Designing a Minibinder for a PIN Domain

The surface this binder covers is mostly helical, with a few loop residues, and mixes hydrophobic and charged side chains. It belongs to a PIN domain-containing protein from Bacteria candidate phyla. All structures and effects described here come from computation, and none from experiment.

Target sequence: MLKVVLDTNQLVSSLLSTRGLQRQLIDAWRQRAFLLLLVPGQIDELAEILSRPKIKKRYRIDPRDREAFLQLFRLDTVLLPHMTAPGVCRDPDDDYLLGCAAAGRADYLVTGDEDLLSIGRYRDVTILSARDFLAIIAR

Starting binder, 77 residues: MEEIREKIKKKLREEKADFLLELIESYGISQSEEFLKIINEAITNPNADFSKKIEKYTSIQAMILDYFLDYFRRKQQ

This is the structural model for those sequences.
Amino acid sequence: MLKVVLDTNQLVSSLLSTRGLQRQLIDAWRQRAFLLLLVPGQIDELAEILSRPKIKKRYRIDPRDREAFLQLFRLDTVLLPHMTAPGVCRDPDDDYLLGCAAAGRADYLVTGDEDLLSIGRYRDVTILSARDFLAIIAR
Amino acid sequence: MEEIREKIKKKLREEKADFLLELIESYGISQSEEFLKIINEAITNPNADFSKKIEKYTSIQAMILDYFLDYFRRKQQ
Repeated sequence: MLKVVLDTNQLVSSLLSTRGLQRQLIDAWRQRAFLLLLVPGQIDELAEILSRPKIKKRYRIDPRDREAFLQLFRLDTVLLPHMTAPGVCRDPDDDYLLGCAAAGRADYLVTGDEDLLSIGRYRDVTILSARDFLAIIAR
Repeated sequence: MEEIREKIKKKLREEKADFLLELIESYGISQSEEFLKIINEAITNPNADFSKKIEKYTSIQAMILDYFLDYFRRKQQ
């Protein structure tokens, strides 16, 4: 089964979207098209973002729905070990994400970040957009 | 609505699906009669296509629903 890391923006967009590529991405995961690997801290970051007043109000997020979802999300994902930043990316958060993905033997890192996309590949990790990733698994 | 919820809870208890039972009991997702009807239908027909009914929910709600649907689909094996 393909092992995939999503950057946090992809995760948030996928969880809040009701249509489009972001919804298709999370739907593919729900249907077991790939194994979702999490970088340390991503669940906490996700929980913080989903709790922001503007996000809660705009998307009408019930706190009990959020709690239930986070419980399920922890059960259905694989948490990667902590990793020191490899020094490949200018942004430390991108560097950490890529380093953890490589150490965790991810097949893909899915991102909209132009700096990460410009790298293209790091070790055995292919870096690509959600659009390109969905095209691969649609075959 | 309360009749449907109790029917779902009875089925989950029989299956010893403790986490899903906790989710129904402690979670307010049961405020939607349509939501509960989808889960109840999945108990009897887990391989039905719910895609159109799910489209109106946020991905958070859809994932919670999908957890129930996936559970019953696996049990059919």

Each step makes one or more substitutions in the parent, the best binder so far, and is compared with it. The starting binder has no reliably modelled position on the target.

Step 1. What is the predicted effect on binding of changing arginine 74 to tyrosine, in helix 5? Result: None. The aromatic ring that replaces the positive charge finds no lasting contact with the target, and the parent stays.

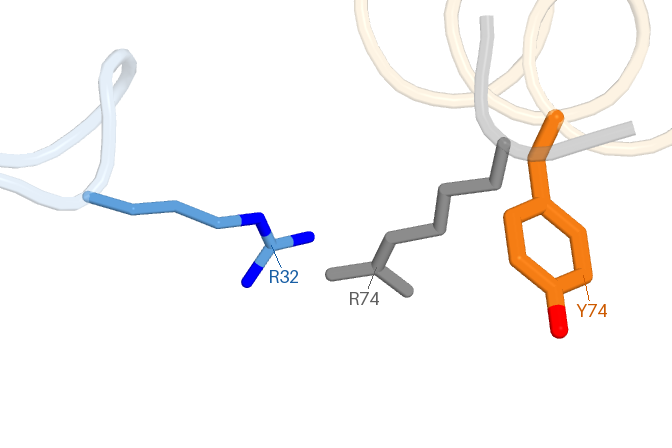
Arginine 74 to tyrosine beside target Arg32, with the old side chain gray, the new one orange and target residues blue. Each close-up shows one of several predicted models, with close polar atoms joined by dashes; the discussion ignores those that don't recur across predictions.

Step 2. How is isoleucine 54 to phenylalanine, in helix 4, expected to compare with the parent? Result: Likely comparable. Neither version docks convincingly, so the larger side chain has no contacts to judge and is not kept.

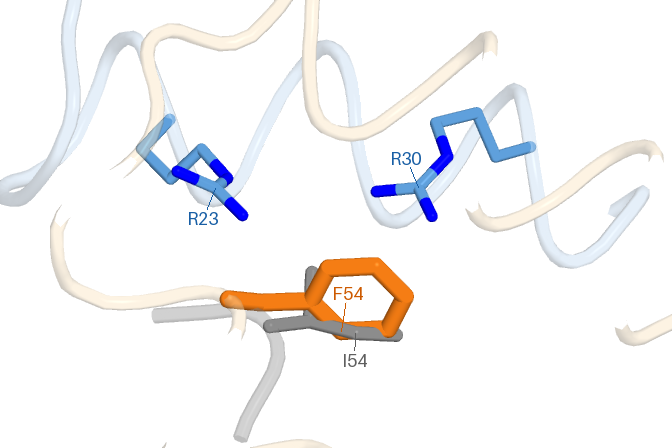
Isoleucine 54 to phenylalanine, with target Arg23 and Arg30.

Step 3. What does leucine 23 to methionine, in helix 2, mean for binding? Result: Predicted binding is essentially unaltered. One hydrophobic side chain replaces another, the placement remains uncertain, and leucine stays.

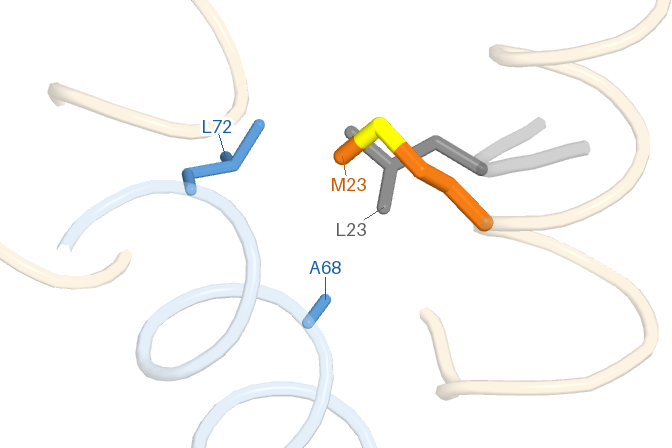
Leucine 23 to methionine, with target Ala68 and Leu72.

Step 4. True or false: changing tyrosine 67 to isoleucine, in helix 5, leaves predicted binding about equal? Result: False; the variant is predicted to bind worse. It gives up a ring and a hydroxyl, but neither model is settled enough to show which matters. Tyrosine stays.

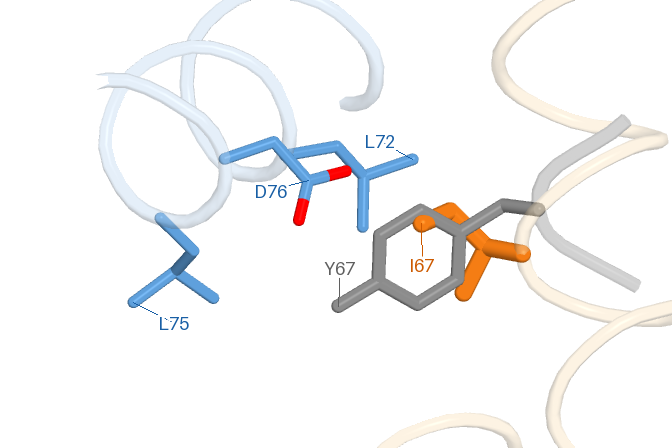
Tyrosine 67 to isoleucine, with target Leu72, Leu75 and Asp76.

Step 5. Helix 5 takes isoleucine 60 to asparagine, methionine 63 to tyrosine, aspartate 66 to glutamate and aspartate 70 to arginine: what verdict describes the predicted effect? Result: Decline. With no dependable placement and four simultaneous substitutions, none can be singled out. All are dropped.

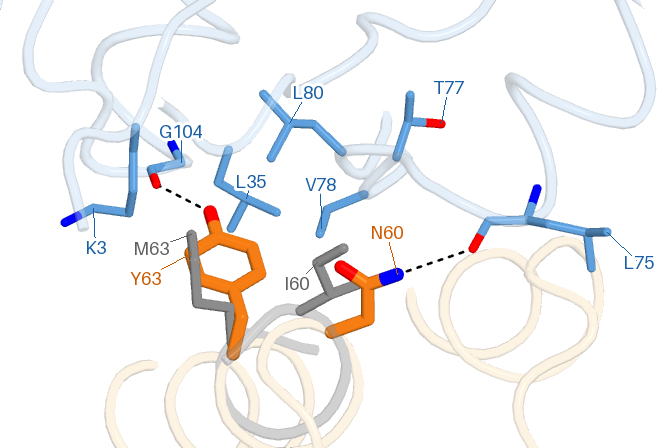
Methionine 63 to tyrosine and isoleucine 60 to asparagine, with the old binder laid onto the new pose, and target Lys3, Leu35, Leu75, Thr77, Val78, Leu80 and Gly104.

Step 6. What is expected of phenylalanine 19 to valine, in helix 2? Result: Binding is likely comparable to the parent's. The docking is uncertain with either the large or the small side chain, and the parent stays.

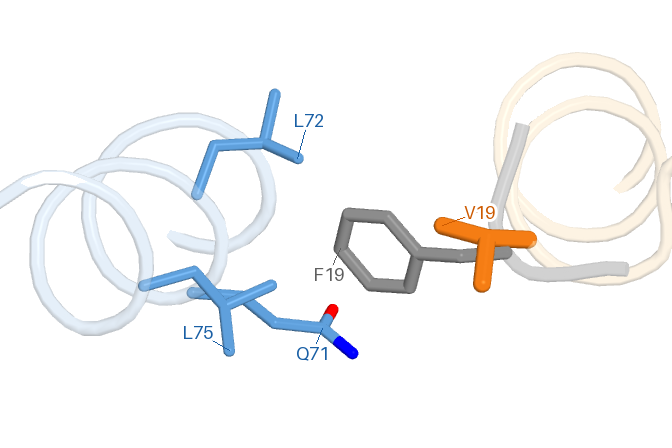
Phenylalanine 19 to valine, with target Gln71, Leu72 and Leu75.

Step 7. How does tyrosine 57 to aspartate, in the loop before helix 5, affect binding? Result: Predicted binding is reduced. A ring gives way to a short acid, but there are no trustworthy contacts to explain the loss. Tyrosine stays.

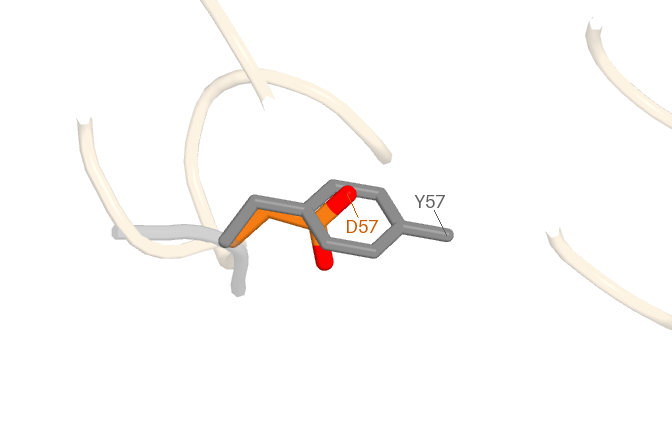
Tyrosine 57 to aspartate, with no target residue close enough to draw.

Step 8. True or false: a variant changing glutamate 22 to lysine, in helix 2, binds about as well as the parent? Result: False; it is predicted to bind better and becomes the parent. Lys22 holds no persistent target contact, so the contacts leave the gain unexplained. The charge reversal may act indirectly, helping the binder settle into a defined position.

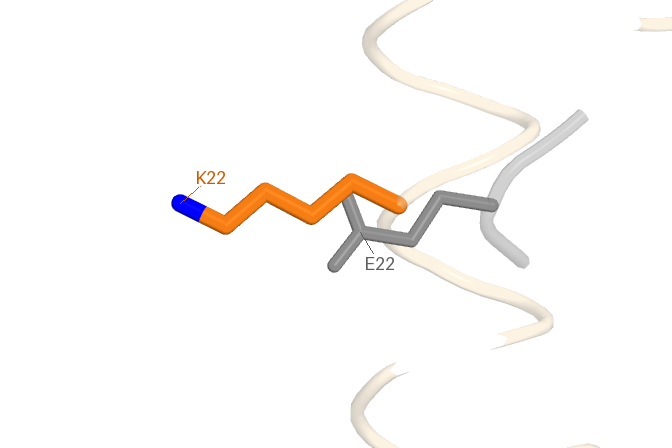
Glutamate 22 to lysine, with no target residue close enough to draw.

Step 9. What is predicted for tyrosine 67 to leucine, in helix 5? Result: Decline, and a large one. The parent's Tyr67 lies against target Leu72 and Asp76, and hydrogen-bonds to Asp76 and the Leu72 backbone. With leucine, the binder loses its defined position. Neither leucine nor isoleucine can make those side-chain bonds, which suggests that hydrophobicity alone is insufficient here. Tyrosine stays.

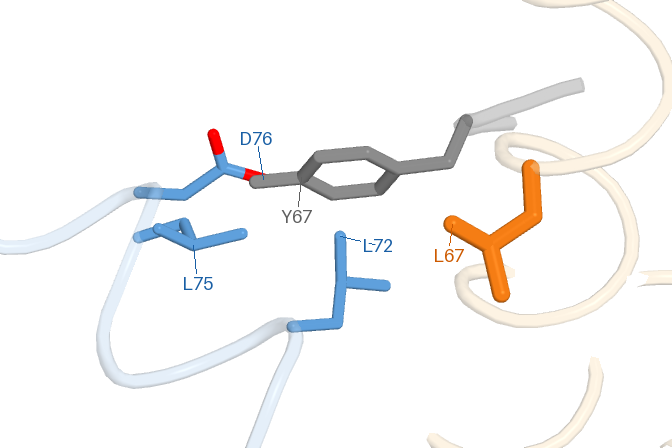
Tyrosine 67 to leucine, with target Leu72, Leu75 and Asp76.

Step 10. How should glutamine 61 to aspartate, in helix 5, compare with the parent? Result: Binding is likely to be severely impaired. Gln61 hydrogen-bonds to target Asp65, whereas the variant no longer docks reliably. Aspartate probably both removes a donor and sets one negative charge against another. Glutamine stays.

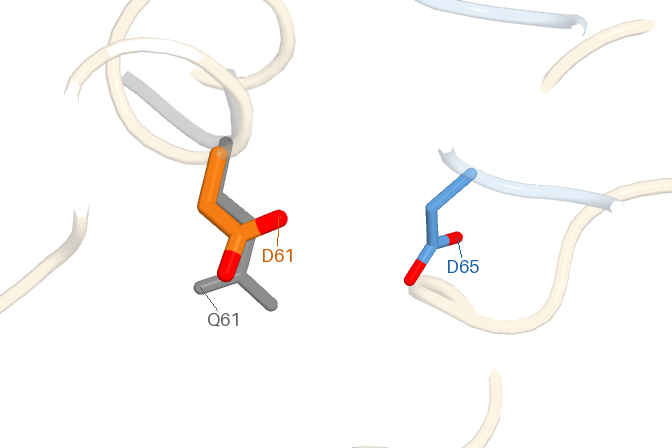
Glutamine 61 to aspartate, with target Asp65.

Step 11. What does tyrosine 27 to glutamate, in the loop after helix 2, do to binding? Result: Predicted binding is enhanced, making this the parent. Tyr27 rests on target Glu67 and Gln71 and hydrogen-bonds to the latter, while Glu27 only grazes target Arg64. Elsewhere, binder Ser30 gains a hydrogen bond to target Asp65, binder Ser59 gains one to the target Ser17 backbone, and binder Ile64 meets target Phe69. Other packing is lost, so the benefit may lie in how the whole binder sits.

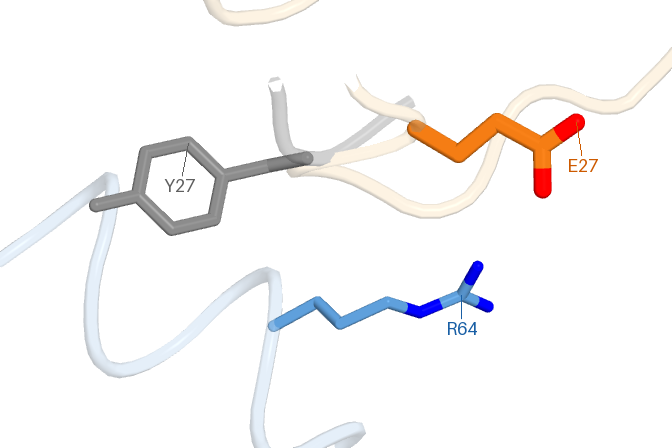
Tyrosine 27 to glutamate, with the old binder laid onto the new pose, and target Arg64.

Step 12. True or false: changing methionine 63 to histidine, in helix 5, leaves predicted binding about equal? Result: False; the variant is predicted to bind better and is carried forward. Met63 packs against target Leu15, Trp29, Arg30, Phe69 and Phe73. The binder shifts, and His63 contacts target Leu15, Arg23, Ile26 and Phe69 while hydrogen-bonding to the Leu15 backbone. A ring that can both pack and bond plausibly suits this spot, though the shift may also contribute.

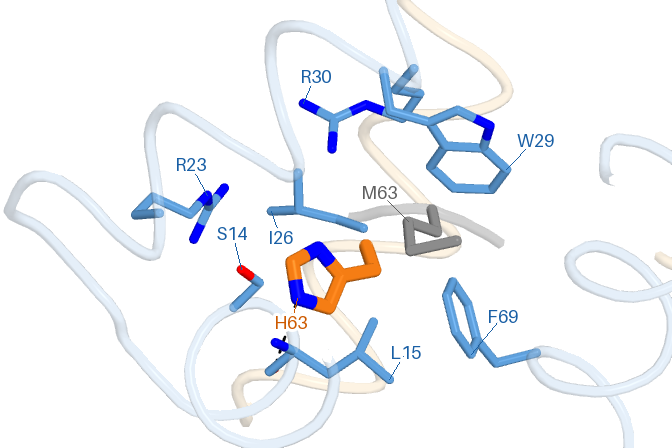
Methionine 63 to histidine, with target Ser14, Leu15, Arg23, Ile26, Trp29, Arg30 and Phe69.

Step 13. Which word sums up the prediction for aspartate 66 to lysine, in helix 5? Result: Decline. Asp66 forms salt bridges with target Arg23 and Arg30, although it sits near target Asp27. Lysine reverses this, pairing with Asp27 but facing both arginines. The two positive charges appear to outweigh the single negative one, and the parent stays.

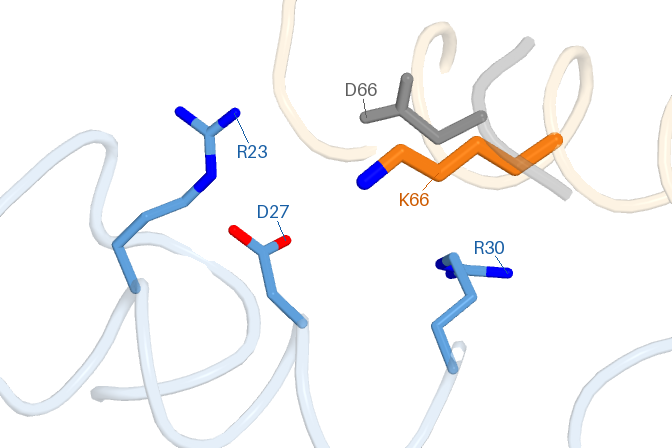
Aspartate 66 to lysine, with target Arg23, Asp27 and Arg30.

Step 14. What is expected of phenylalanine 19 to valine, in helix 2, on the present parent? Result: Binding is likely improved, and valine is kept. Phe19 touches target Leu72 and Leu75, and Val19 only Leu75, so added contact is not the explanation. The smaller side chain may fit more easily. The same substitution is neutral in step 6, showing that its effect depends on the rest of the design.

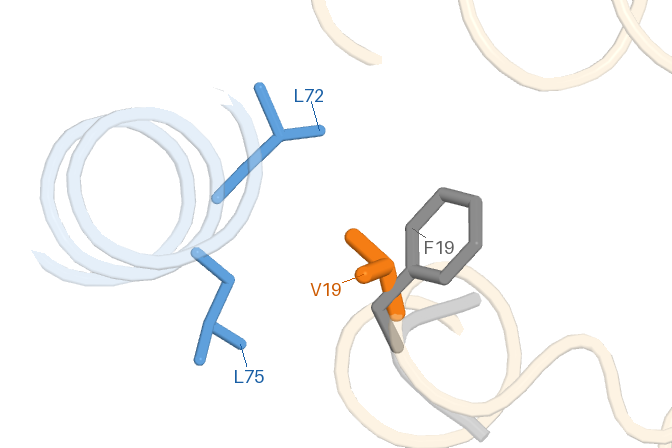
Phenylalanine 19 to valine, with target Leu72 and Leu75.

Step 15. What follows from lysine 16 to tyrosine in helix 2, together with serine 59 to isoleucine, isoleucine 60 to leucine and aspartate 66 to glutamate in helix 5? Result: Predicted binding is enhanced, and all four are kept. Where Lys16 has no lasting partner, Tyr16 packs against target Leu75 and Asp76 and hydrogen-bonds to Asp76. Ile59 gives up serine's hydrogen bond to the target Leu15 backbone, keeps target Leu16 and adds target Tyr59. Leu60 trades contact with target Asp65 for target Ile61, Arg66 and Phe69, and Glu66 preserves both salt bridges. Broader hydrophobic packing is a plausible cause, but no single substitution can take the credit.

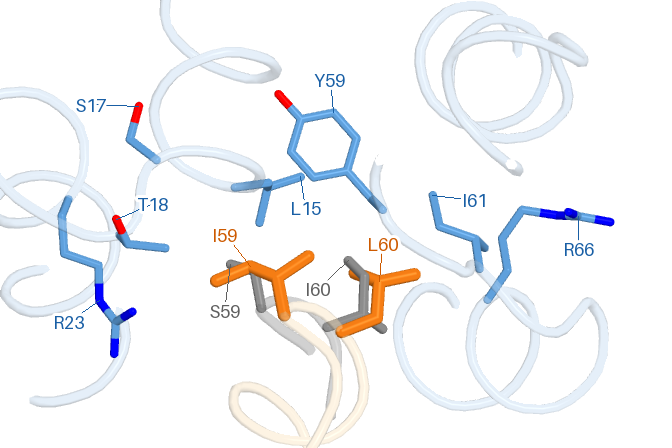
Serine 59 to isoleucine and isoleucine 60 to leucine, with target Leu15, Ser17, Thr18, Arg23, Tyr59, Ile61 and Arg66.

Step 16. True or false: a variant changing glutamate 27 to alanine, in the loop after helix 2, binds about as well as the parent? Result: False; it is predicted to bind better and is kept. Glu27 hardly reaches target Arg64, and Ala27 has no regular partner. Binder Tyr16 now packs on target Leu72 instead of Asp76, while binder Val19 touches target Gln71 and binder Lys22 hydrogen-bonds to it. As in step 11, a smaller residue here may let helix 2 sit differently.

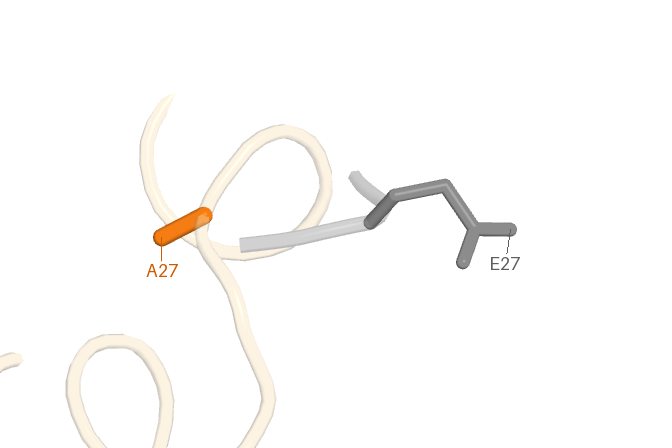
Glutamate 27 to alanine, with the old binder laid onto the new pose and no target residue close enough to draw.

The step 16 design is the best overall, with a confidently modelled interface and far better predicted binding than the start. It carries Tyr16, Val19, Lys22, Ala27, Ile59, Leu60, His63 and Glu66.

Final binder: MEEIREKIKKKLREEYADVLLKLIESAGISQSEEFLKIINEAITNPNADFSKKIEKYTILQAHILEYFLDYFRRKQQ

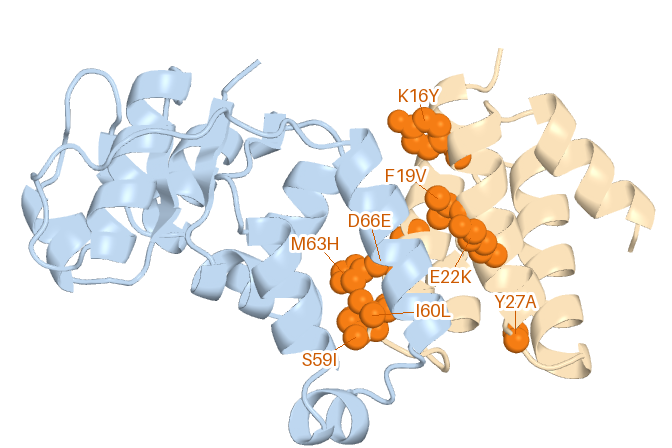
The final complex, with the target pale blue, the binder pale orange and side chains that differ from the start as orange spheres.

What does this target want? The predictions favor an interface carried by binder helix 5, supported by helix 2. Hydrophobic side chains at binder positions 59, 60 and 64 cover target Leu16, Tyr59, Ile61 and Phe69, while binder Tyr16 and Val19 together cover target Leu72 and Leu75. The choices at 16, 59 and 60 are supported only as a group.

The predictions also favor specific polar partners: glutamine at binder position 61 for target Asp65, histidine at 63 for the target Leu15 backbone, an acid at 66 for target Arg23 and Arg30, and tyrosine at 67, which in the final model hydrogen-bonds to target Arg32 and Asp76. They prefer lysine at binder position 22 and a small residue at 27. They argue against aspartate at binder positions 57 and 61, lysine at 66, and leucine or isoleucine at 67.